Engineer: The target is an N-acetyltransferase from Bacteroidales, possibly a single domain of it: MAEKEYKDSASRDGYIITLYTDNSSKIERLFIQRDTRKELEKIWRENSNGEPIPPTCSNTQYLGKKILDTFCNGERKGVIGDYEITREPNNSISLIRTYGKGNGMQGLRECAAHFGFEIDPKWNNRQIAPNLIKFIHKLDKADKDAKE

The starting binder is this nanobody: QVQLVESGGGLVQAGGSLRLSCAVSGRTSSVNFVGWFRQAPGKEREFVATIDRSGSLILYADSVKGRFTISRDTAKNMVFLQMNSLKIEDTALYYCAVPRIISLRALRDPDGYGYWGQGTQVTVSS

Modelled complex:
Amino acid sequence: MAEKEYKDSASRDGYIITLYTDNSSKIERLFIQRDTRKELEKIWRENSNGEPIPPTCSNTQYLGKKILDTFCNGERKGVIGDYEITREPNNSISLIRTYGKGNGMQGLRECAAHFGFEIDPKWNNRQIAPNLIKFIHKLDKADKDAKE
Amino acid sequence: QVQLVESGGGLVQAGGSLRLSCAVSGRTSSVNFVGWFRQAPGKEREFVATIDRSGSLILYADSVKGRFTISRDTAKNMVFLQMNSLKIEDTALYYCAVPRIISLRALRDPDGYGYWGQGTQVTVSS
């Protein structure tokens, strides 16, 4: 895979948005704490054919392990759709989503909604990503200014 | 087009502390993540920590969590690694680096970094 050169990038609350020199973009999300559990529950619901979350999956570690055992052959790292689930050496669960083919607009809209950024409904991905990056930079500047 | 210069390495006794600095220069406006890596003799370069432009996203290797703190002064284009409770196994040549590939999977991988400093030596004695 040929790697593109990037010209700008912003990250906040586990989102990473990268703008490349050809004006394409990529968006990823590292899920944290409570958001990790919520997203694992969504993965279970979408892949389990209606089975409820087992009652033995009372915490994030148990649910993540159950998902890996059930859908990823018991490996400590597995891929389901856009998601990568990793059971770290300390048994914590890392969950990453790389918004890929056909999902880039969804990722940018989810990120915008998370930060309260209003998207012009006529924009495409190439118009959303640069403006969302600028907005996140403004949020970071506002946090810095508040601490002064 | 990015240059990195590490400083602050030295000899320190086990349990001690040391603060490393990384000066980033050149085309710094596009730099989001800056990472620290280390290489002990005979071993592969290993991830230590990375920090984004604002300090809002920080990743650590499990081996250094709770002992090392990465921080950044973006106005001065400086990145720091505060190393506390140092162990003999922390002895290594420490590098700061800037990615050419921005991906959560690649941020921990030295192969994802395209700009490197020359390194600063940290030696921990008993």

How does it sit?

Analyst: All structures and binding outcomes here are model outputs, not measurements. Numbering runs sequentially along each chain, without an antibody scheme.

The nanobody lies mainly against the target's strands. In CDR3, Leu104 rests on target Ile16, Glu28, Leu30 and Ile96, Ile102 meets target Tyr6, and Arg105 forms a salt bridge with target Glu84. Asn32 in CDR1 and Asp52 in CDR2 hydrogen-bond to target Ser9 and Ser11 respectively, while the binder's Leu57 covers target Gly14 and Ile16.

Engineer: Each round is compared with the incumbent, the best design so far. Assume p.Asn32Pro/p.Ser54Thr were introduced. Is binding predicted to drop?

Analyst: No, it's predicted to rise sharply, making this the incumbent. Pro32 trades a hydrogen bond to target Ser9 for contact with target Tyr6, and Thr54 stays against target Asp140. The binder's Arg53 now bonds to the Ser9 backbone. Proline may stiffen CDR1 and suit the aromatic ring, though the replacements aren't separated.

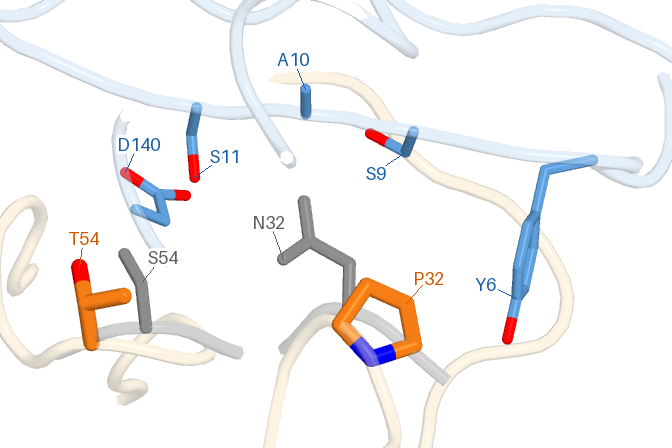
p.Asn32Pro/p.Ser54Thr near target Tyr6, Ser9 and Asp140, with old side chains gray, new ones orange and target residues blue. Dashes in these pictures mark polar contacts in a single prediction; the description keeps to bonds found in a majority of the models.

Engineer: Categorise p.Pro99Phe/p.Leu104Met, both in CDR3: affinity-enhancing, affinity-reducing or affinity-neutral.

Analyst: Strongly affinity-reducing, by prediction. Pro99 only grazes target Tyr6, whereas Leu104 fills a largely hydrophobic patch. The variant has no reliable placement, so contacts cannot tell us which replacement is responsible.

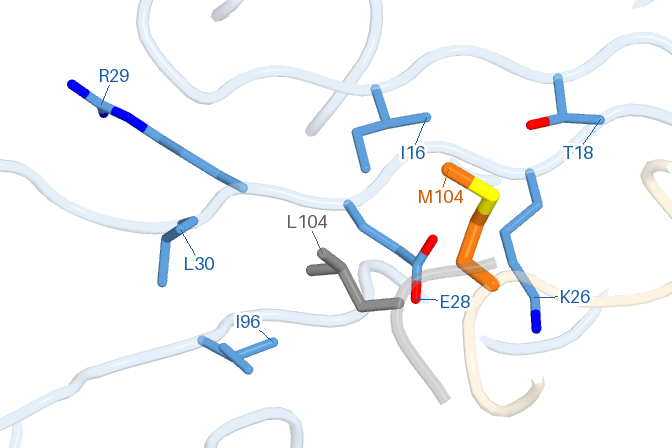
p.Leu104Met overlaid on the incumbent's pose, near target Ile16, Glu28 and Ile96.

Engineer: If we introduced p.Pro32Arg/p.Pro99Ala, should we expect improvement?

Analyst: No, expect a steep decline. Both prolines lie by target Tyr6, and without them the model cannot settle on a binding position. Proline restricts the backbone, so the loops may be losing their shape.

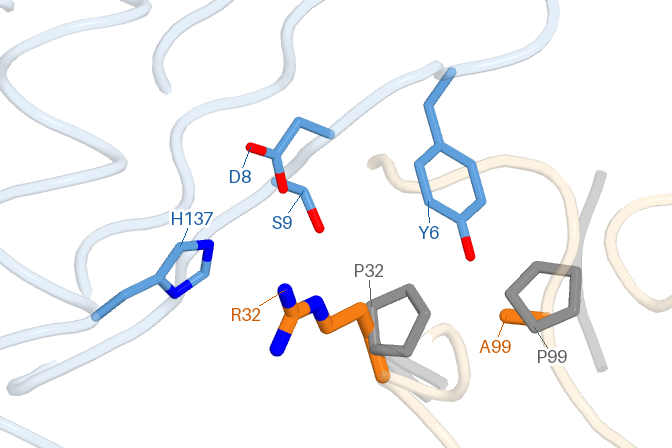
p.Pro32Arg/p.Pro99Ala near target Tyr6, Asp8 and Ser9.

Engineer: Assume p.Thr54Ser/p.Ile101Arg. Is binding predicted to drop?

Analyst: Yes, it's predicted to drop. Arg101 extends isoleucine's contact with target Glu3 to Lys4 and Glu5, adding a hydrogen bond to the Glu3 backbone. But Ser54 slips off target Asp140, and the binder's Arg53 loses its bond. Gains along the possibly mobile N-terminus may not repay those losses.

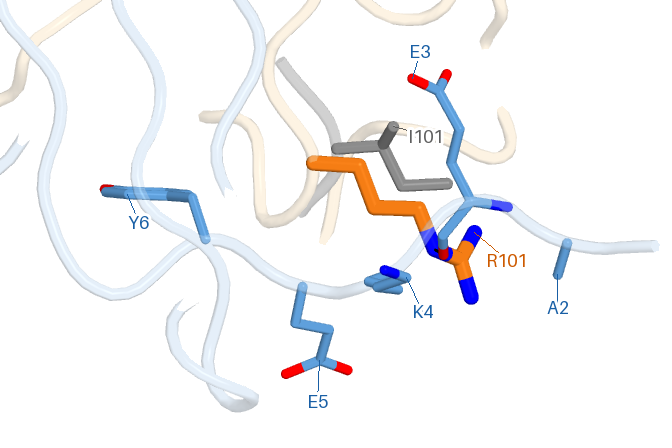
p.Ile101Arg beside target Glu3, Lys4 and Glu5.

Engineer: How would you categorise p.Ser56His/p.Leu104Ala?

Analyst: Affinity-reducing, in the model. In CDR2, His56 gives up serine's hydrogen bond to the target's Ser11 backbone. Ala104 keeps the backbone bond to target Glu28 but no longer reaches target Ile16, probably leaving hydrophobic surface underfilled. Either loss could matter.

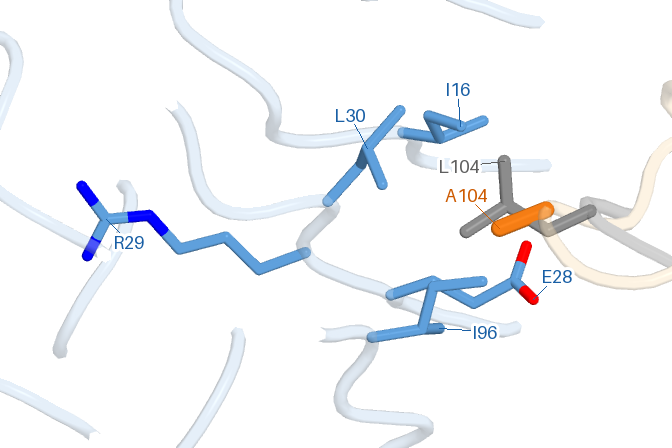
p.Leu104Ala facing target Ile16, Glu28 and Ile96.

Engineer: Should we expect p.Pro32Phe/p.Phe33Leu to improve the binder?

Analyst: No, expect a large decline. Phe32 spreads from target Tyr6 onto Asp8 and Ser9, while Leu33 loses phenylalanine's light touch on target Ser11 and Ile16. The nanobody shifts and its Arg53 bond goes, suggesting that this reshaped CDR1 fits poorly.

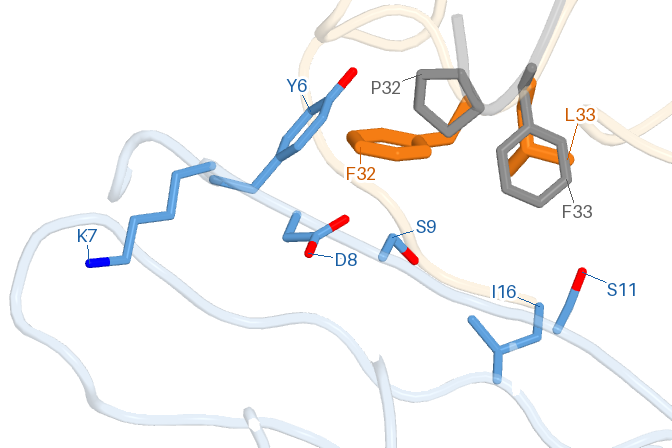
p.Pro32Phe/p.Phe33Leu near target Tyr6, Ser9, Ser11 and Ile16.

Engineer: Assume p.Pro99Leu/p.Arg105Leu. Is binding predicted to drop?

Analyst: Yes, a steep drop is predicted. Leu99 brushes target Tyr6 as proline does. Arg105 only skims target Glu3 in the incumbent, and Leu105 gains contact with target Ile96. These contacts don't explain the decline; losing proline's constraint, or a positive charge near acidic residues, might.

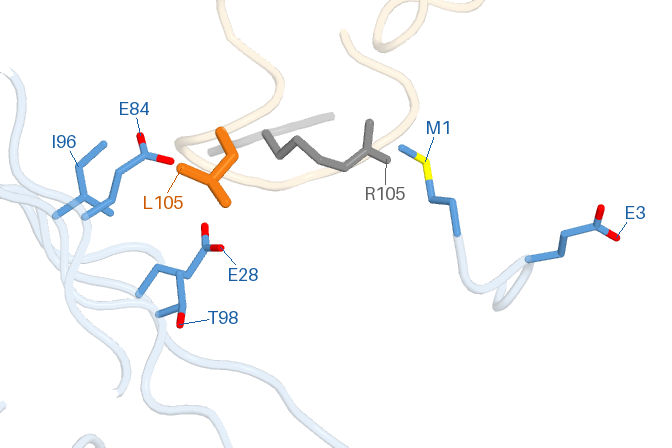
p.Arg105Leu among target Glu3, Glu84 and Ile96.

Engineer: Which category fits p.Ile101Glu/p.Ser103Thr?

Analyst: Affinity-enhancing, by prediction, and it becomes the incumbent. Both CDR3 positions leave target Glu3. Glu101 lies against target Tyr20 and hydrogen-bonds to it, a natural pairing of carboxylate and hydroxyl. Thr103 settles on target Lys26 and Glu28, and the binder's Pro99 gains a backbone bond to target Tyr6. Together they seem to seat the loop on the strands.

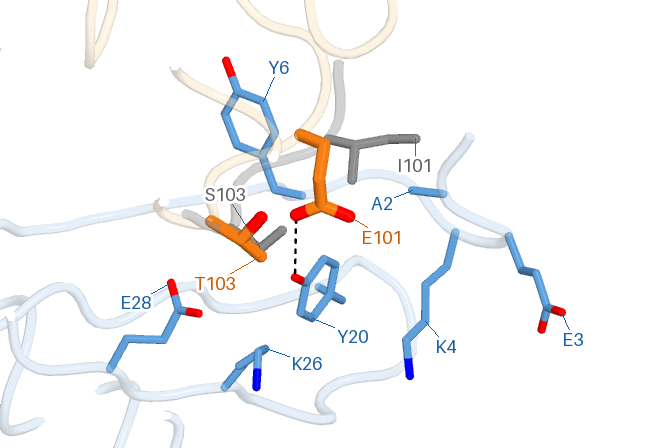
p.Ile101Glu/p.Ser103Thr near target Glu3, Tyr20, Lys26 and Glu28.

Engineer: If we introduced p.Phe33Tyr/p.Leu104Phe, should we expect improvement?

Analyst: No, expect a large decline. Tyr33 gains a hydrogen bond to target Ser11, and Phe104 adds target Arg29 and Leu30 to leucine's contacts. However, the binder's Glu101 and Ile102 pack less well against target Tyr20 and Thr18 respectively. Enlarging both residues may displace CDR3.

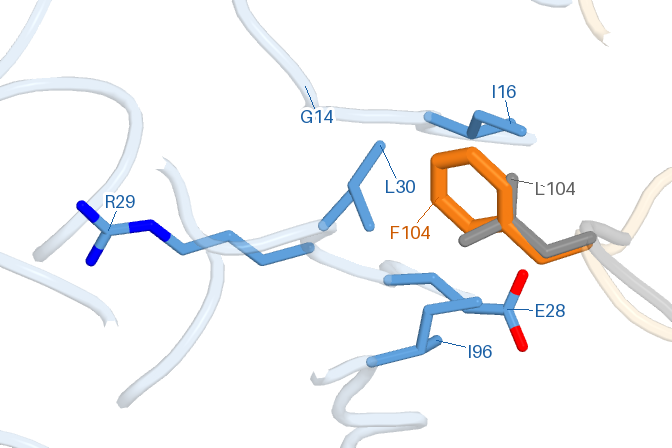
p.Leu104Phe near target Ile16, Arg29, Leu30 and Ile96.

Engineer: Assume p.Glu101Ala/p.Ile102Gly. Is binding predicted to drop?

Analyst: Yes, it's predicted to fall sharply, and no dependable pose emerges. Alanine cannot make glutamate's bond to target Tyr20, and glycine removes the side chain lying on target Tyr6, Ser9 and Thr18.

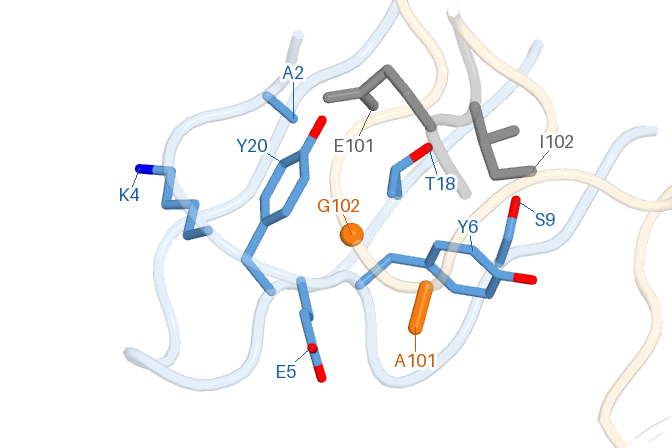
p.Glu101Ala/p.Ile102Gly superimposed on the incumbent's pose, near target Tyr6, Thr18 and Tyr20.

Engineer: And the category for p.Glu101Leu/p.Ile102Gly?

Analyst: Strongly affinity-reducing in the model, again with no settled placement. Restoring bulk at 101 doesn't help. The shared Gly102 could empty a contact site and loosen the loop, but both variants also lack the glutamate.

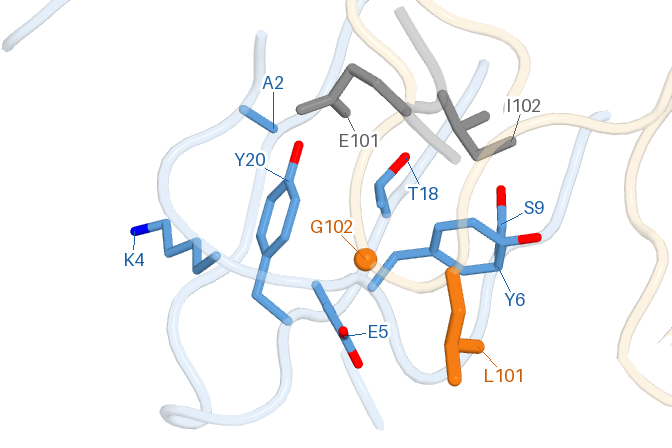
p.Glu101Leu/p.Ile102Gly laid over the incumbent's pose, beside target Tyr6, Ser9 and Tyr20.

Engineer: Should we expect improvement from p.Ile102Val/p.Leu104Phe?

Analyst: Yes, improvement is expected, and this becomes the incumbent. Val102 stops packing against target Thr18 but keeps the backbone bond to it, along with contacts to target Tyr6 and Ser9. Phe104 again spans target Ile16, Glu28, Arg29, Leu30 and Ile96. Its earlier pairing with Tyr33 fared badly, so context matters: the tyrosine may have been the problem, or the smaller valine may accommodate the ring.

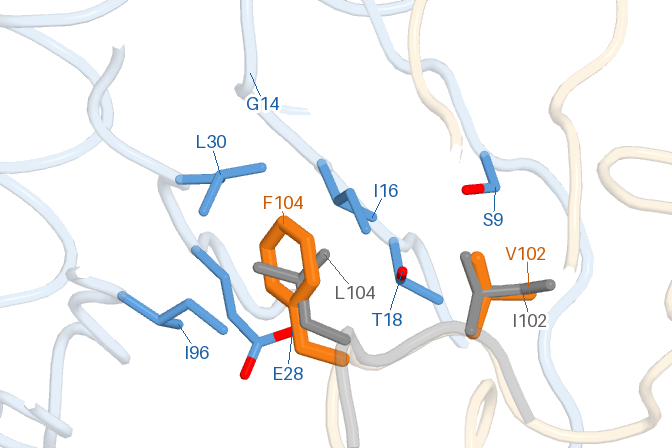
p.Ile102Val/p.Leu104Phe against target Ser9, Ile16, Thr18, Leu30 and Ile96.

Engineer: Assume p.Ser56Gly/p.Arg108Asn. Is binding predicted to drop?

Analyst: Yes, a large drop is predicted. Gly56 loses a faint contact with target Ser11 and Arg12. In CDR3, neutral Asn108 escapes possible repulsion from target Lys77 but forfeits the salt bridge to target Glu84. The binder moves, and its Asp52 and Leu57 lose their holds, so the damage appears to spread.

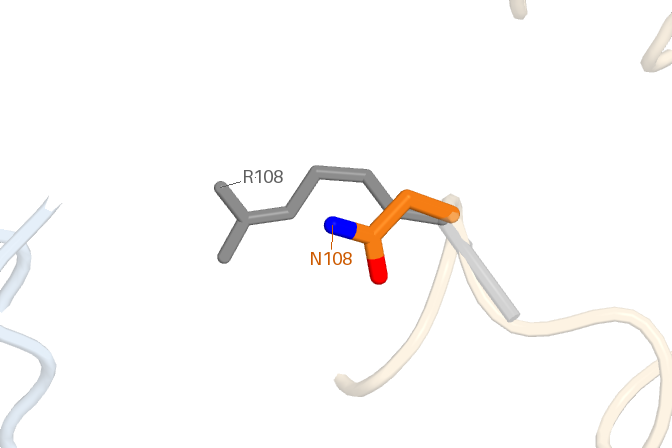
p.Arg108Asn with the old binder laid onto the new pose and no target residue close enough to draw.

Engineer: Categorise p.Glu101Asp/p.Arg108Trp.

Analyst: Predicted to be strongly affinity-reducing. Asp101 preserves the bond to target Tyr20, but Trp108 finds no lasting partner in place of target Glu84. The binder's Pro99 also loses its backbone bond. The missing salt bridge is a plausible cause, though the shorter acid may contribute.

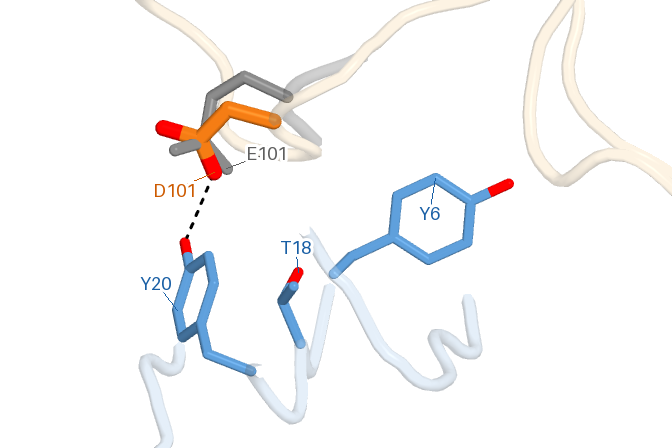
p.Glu101Asp near target Tyr6, Thr18 and Tyr20.

Engineer: If we introduced p.Leu59Met/p.Phe104Gly, should we expect improvement?

Analyst: No, expect a steep decline. In CDR2, Met59 grazes target Leu30 just as leucine does. Gly104 retains only the backbone bond to target Glu28, and the binder shifts, pulling its Leu57 off the target. Emptying the hydrophobic patch is the likelier cause.

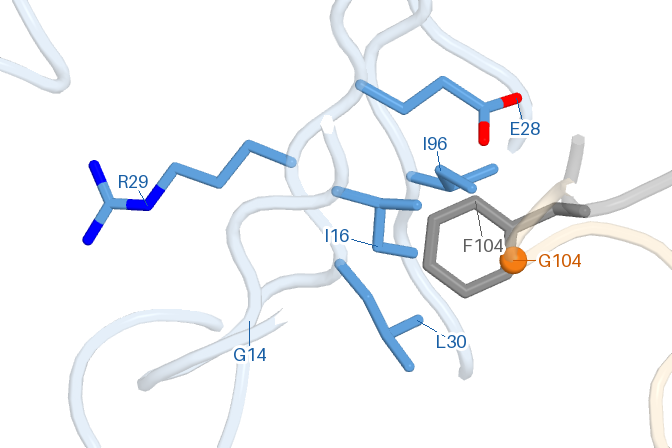
p.Phe104Gly facing target Ile16, Glu28, Leu30 and Ile96.

Engineer: Assume p.Leu57Val/p.Glu101Asp. Is binding predicted to drop?

Analyst: Yes, predicted to drop. Val57 still touches target Gly14 but falls short of Ile16. Asp101 holds target Tyr20, yet the binder's Pro99 bond disappears, as in the other aspartate variant. Shortening the acid may tug the loop out of place.

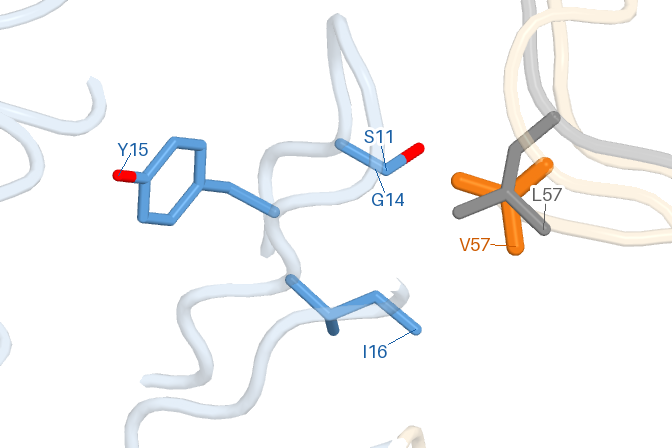
p.Leu57Val beside target Gly14 and Ile16.

Engineer: Where does p.Pro99Lys/p.Phe104Val fall?

Analyst: It's predicted to be strongly affinity-reducing. Lys99 loses the backbone bond to target Tyr6. Val104 keeps all the ring's partners except target Arg29, but the pose changes and the binder's Pro32 leaves Tyr6 too. Altered loop shape may compound the smaller side chain.

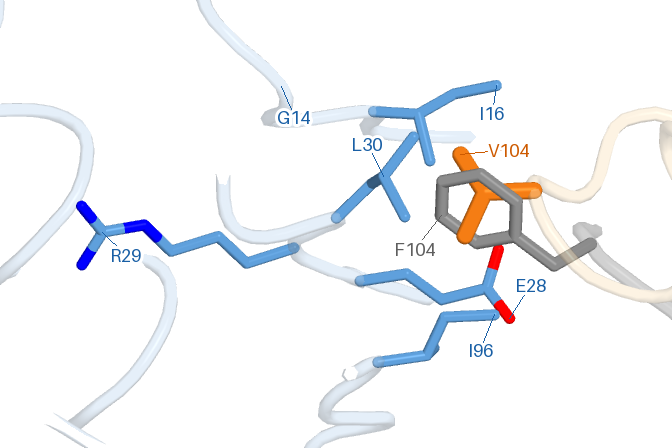
p.Phe104Val near target Ile16, Arg29, Leu30 and Ile96.

Engineer: Should we expect p.Arg100Phe/p.Phe104Val to improve the binder?

Analyst: No, expect a large decline. Phe100 exchanges a glancing contact with target Tyr6 for packing on target Glu3. Val104 now holds only target Ile96 and the backbone bond to Glu28, and the binder's Glu101 leaves target Tyr20. Valine seems too small here, although it never appears alone.

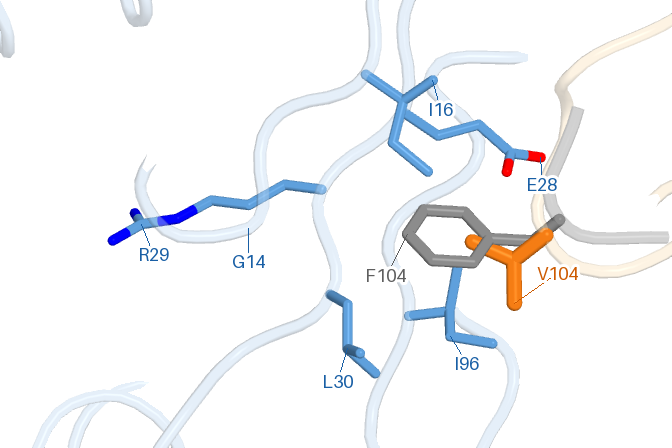
p.Phe104Val amid target Ile16, Glu28, Leu30 and Ile96.

Engineer: Which design comes out best overall?

Analyst: The one carrying p.Asn32Pro/p.Ser54Thr/p.Ile101Glu/p.Ile102Val/p.Ser103Thr/p.Leu104Phe. It is predicted to bind far better than the start, with a confidently modelled interface.

Its sequence is: QVQLVESGGGLVQAGGSLRLSCAVSGRTSSVPFVGWFRQAPGKEREFVATIDRTGSLILYADSVKGRFTISRDTAKNMVFLQMNSLKIEDTALYYCAVPREVTFRALRDPDGYGYWGQGTQVTVSS

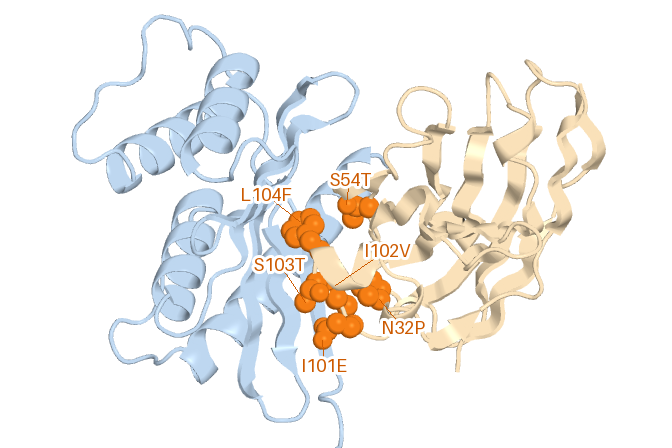
The whole final complex, with the target pale blue, the binder pale orange and side chains that differ from the start as orange spheres.

Engineer: What does this target want from a binder?

Analyst: The predictions favor a CDR3 seated on the target's strands, with backbone bonds from binder positions 102 and 104 to target Thr18 and Glu28. They favor a large hydrophobic residue at 104 over target Ile16, Leu30 and Ile96, best as phenylalanine paired with a compact valine at 102. Glutamate at 101 reaches target Tyr20, threonine at 103 rests on target Lys26 and Glu28, and arginine at 108 pairs with target Glu84.

Around that core, they favor binder prolines at 32 and 99 beside target Tyr6, Phe33 and Asp52 at target Ser11, Thr54 against target Asp140, and Leu57 long enough to reach target Ile16.

They disfavor replacing either proline, putting glycine at 102, shrinking 57 or 104, and removing the charge at 108. Since replacements always come in pairs, each single-position preference is an inference. Extra contacts alone are a poor guide, because several variants gain them while disturbing the rest of the interface and are predicted to bind worse.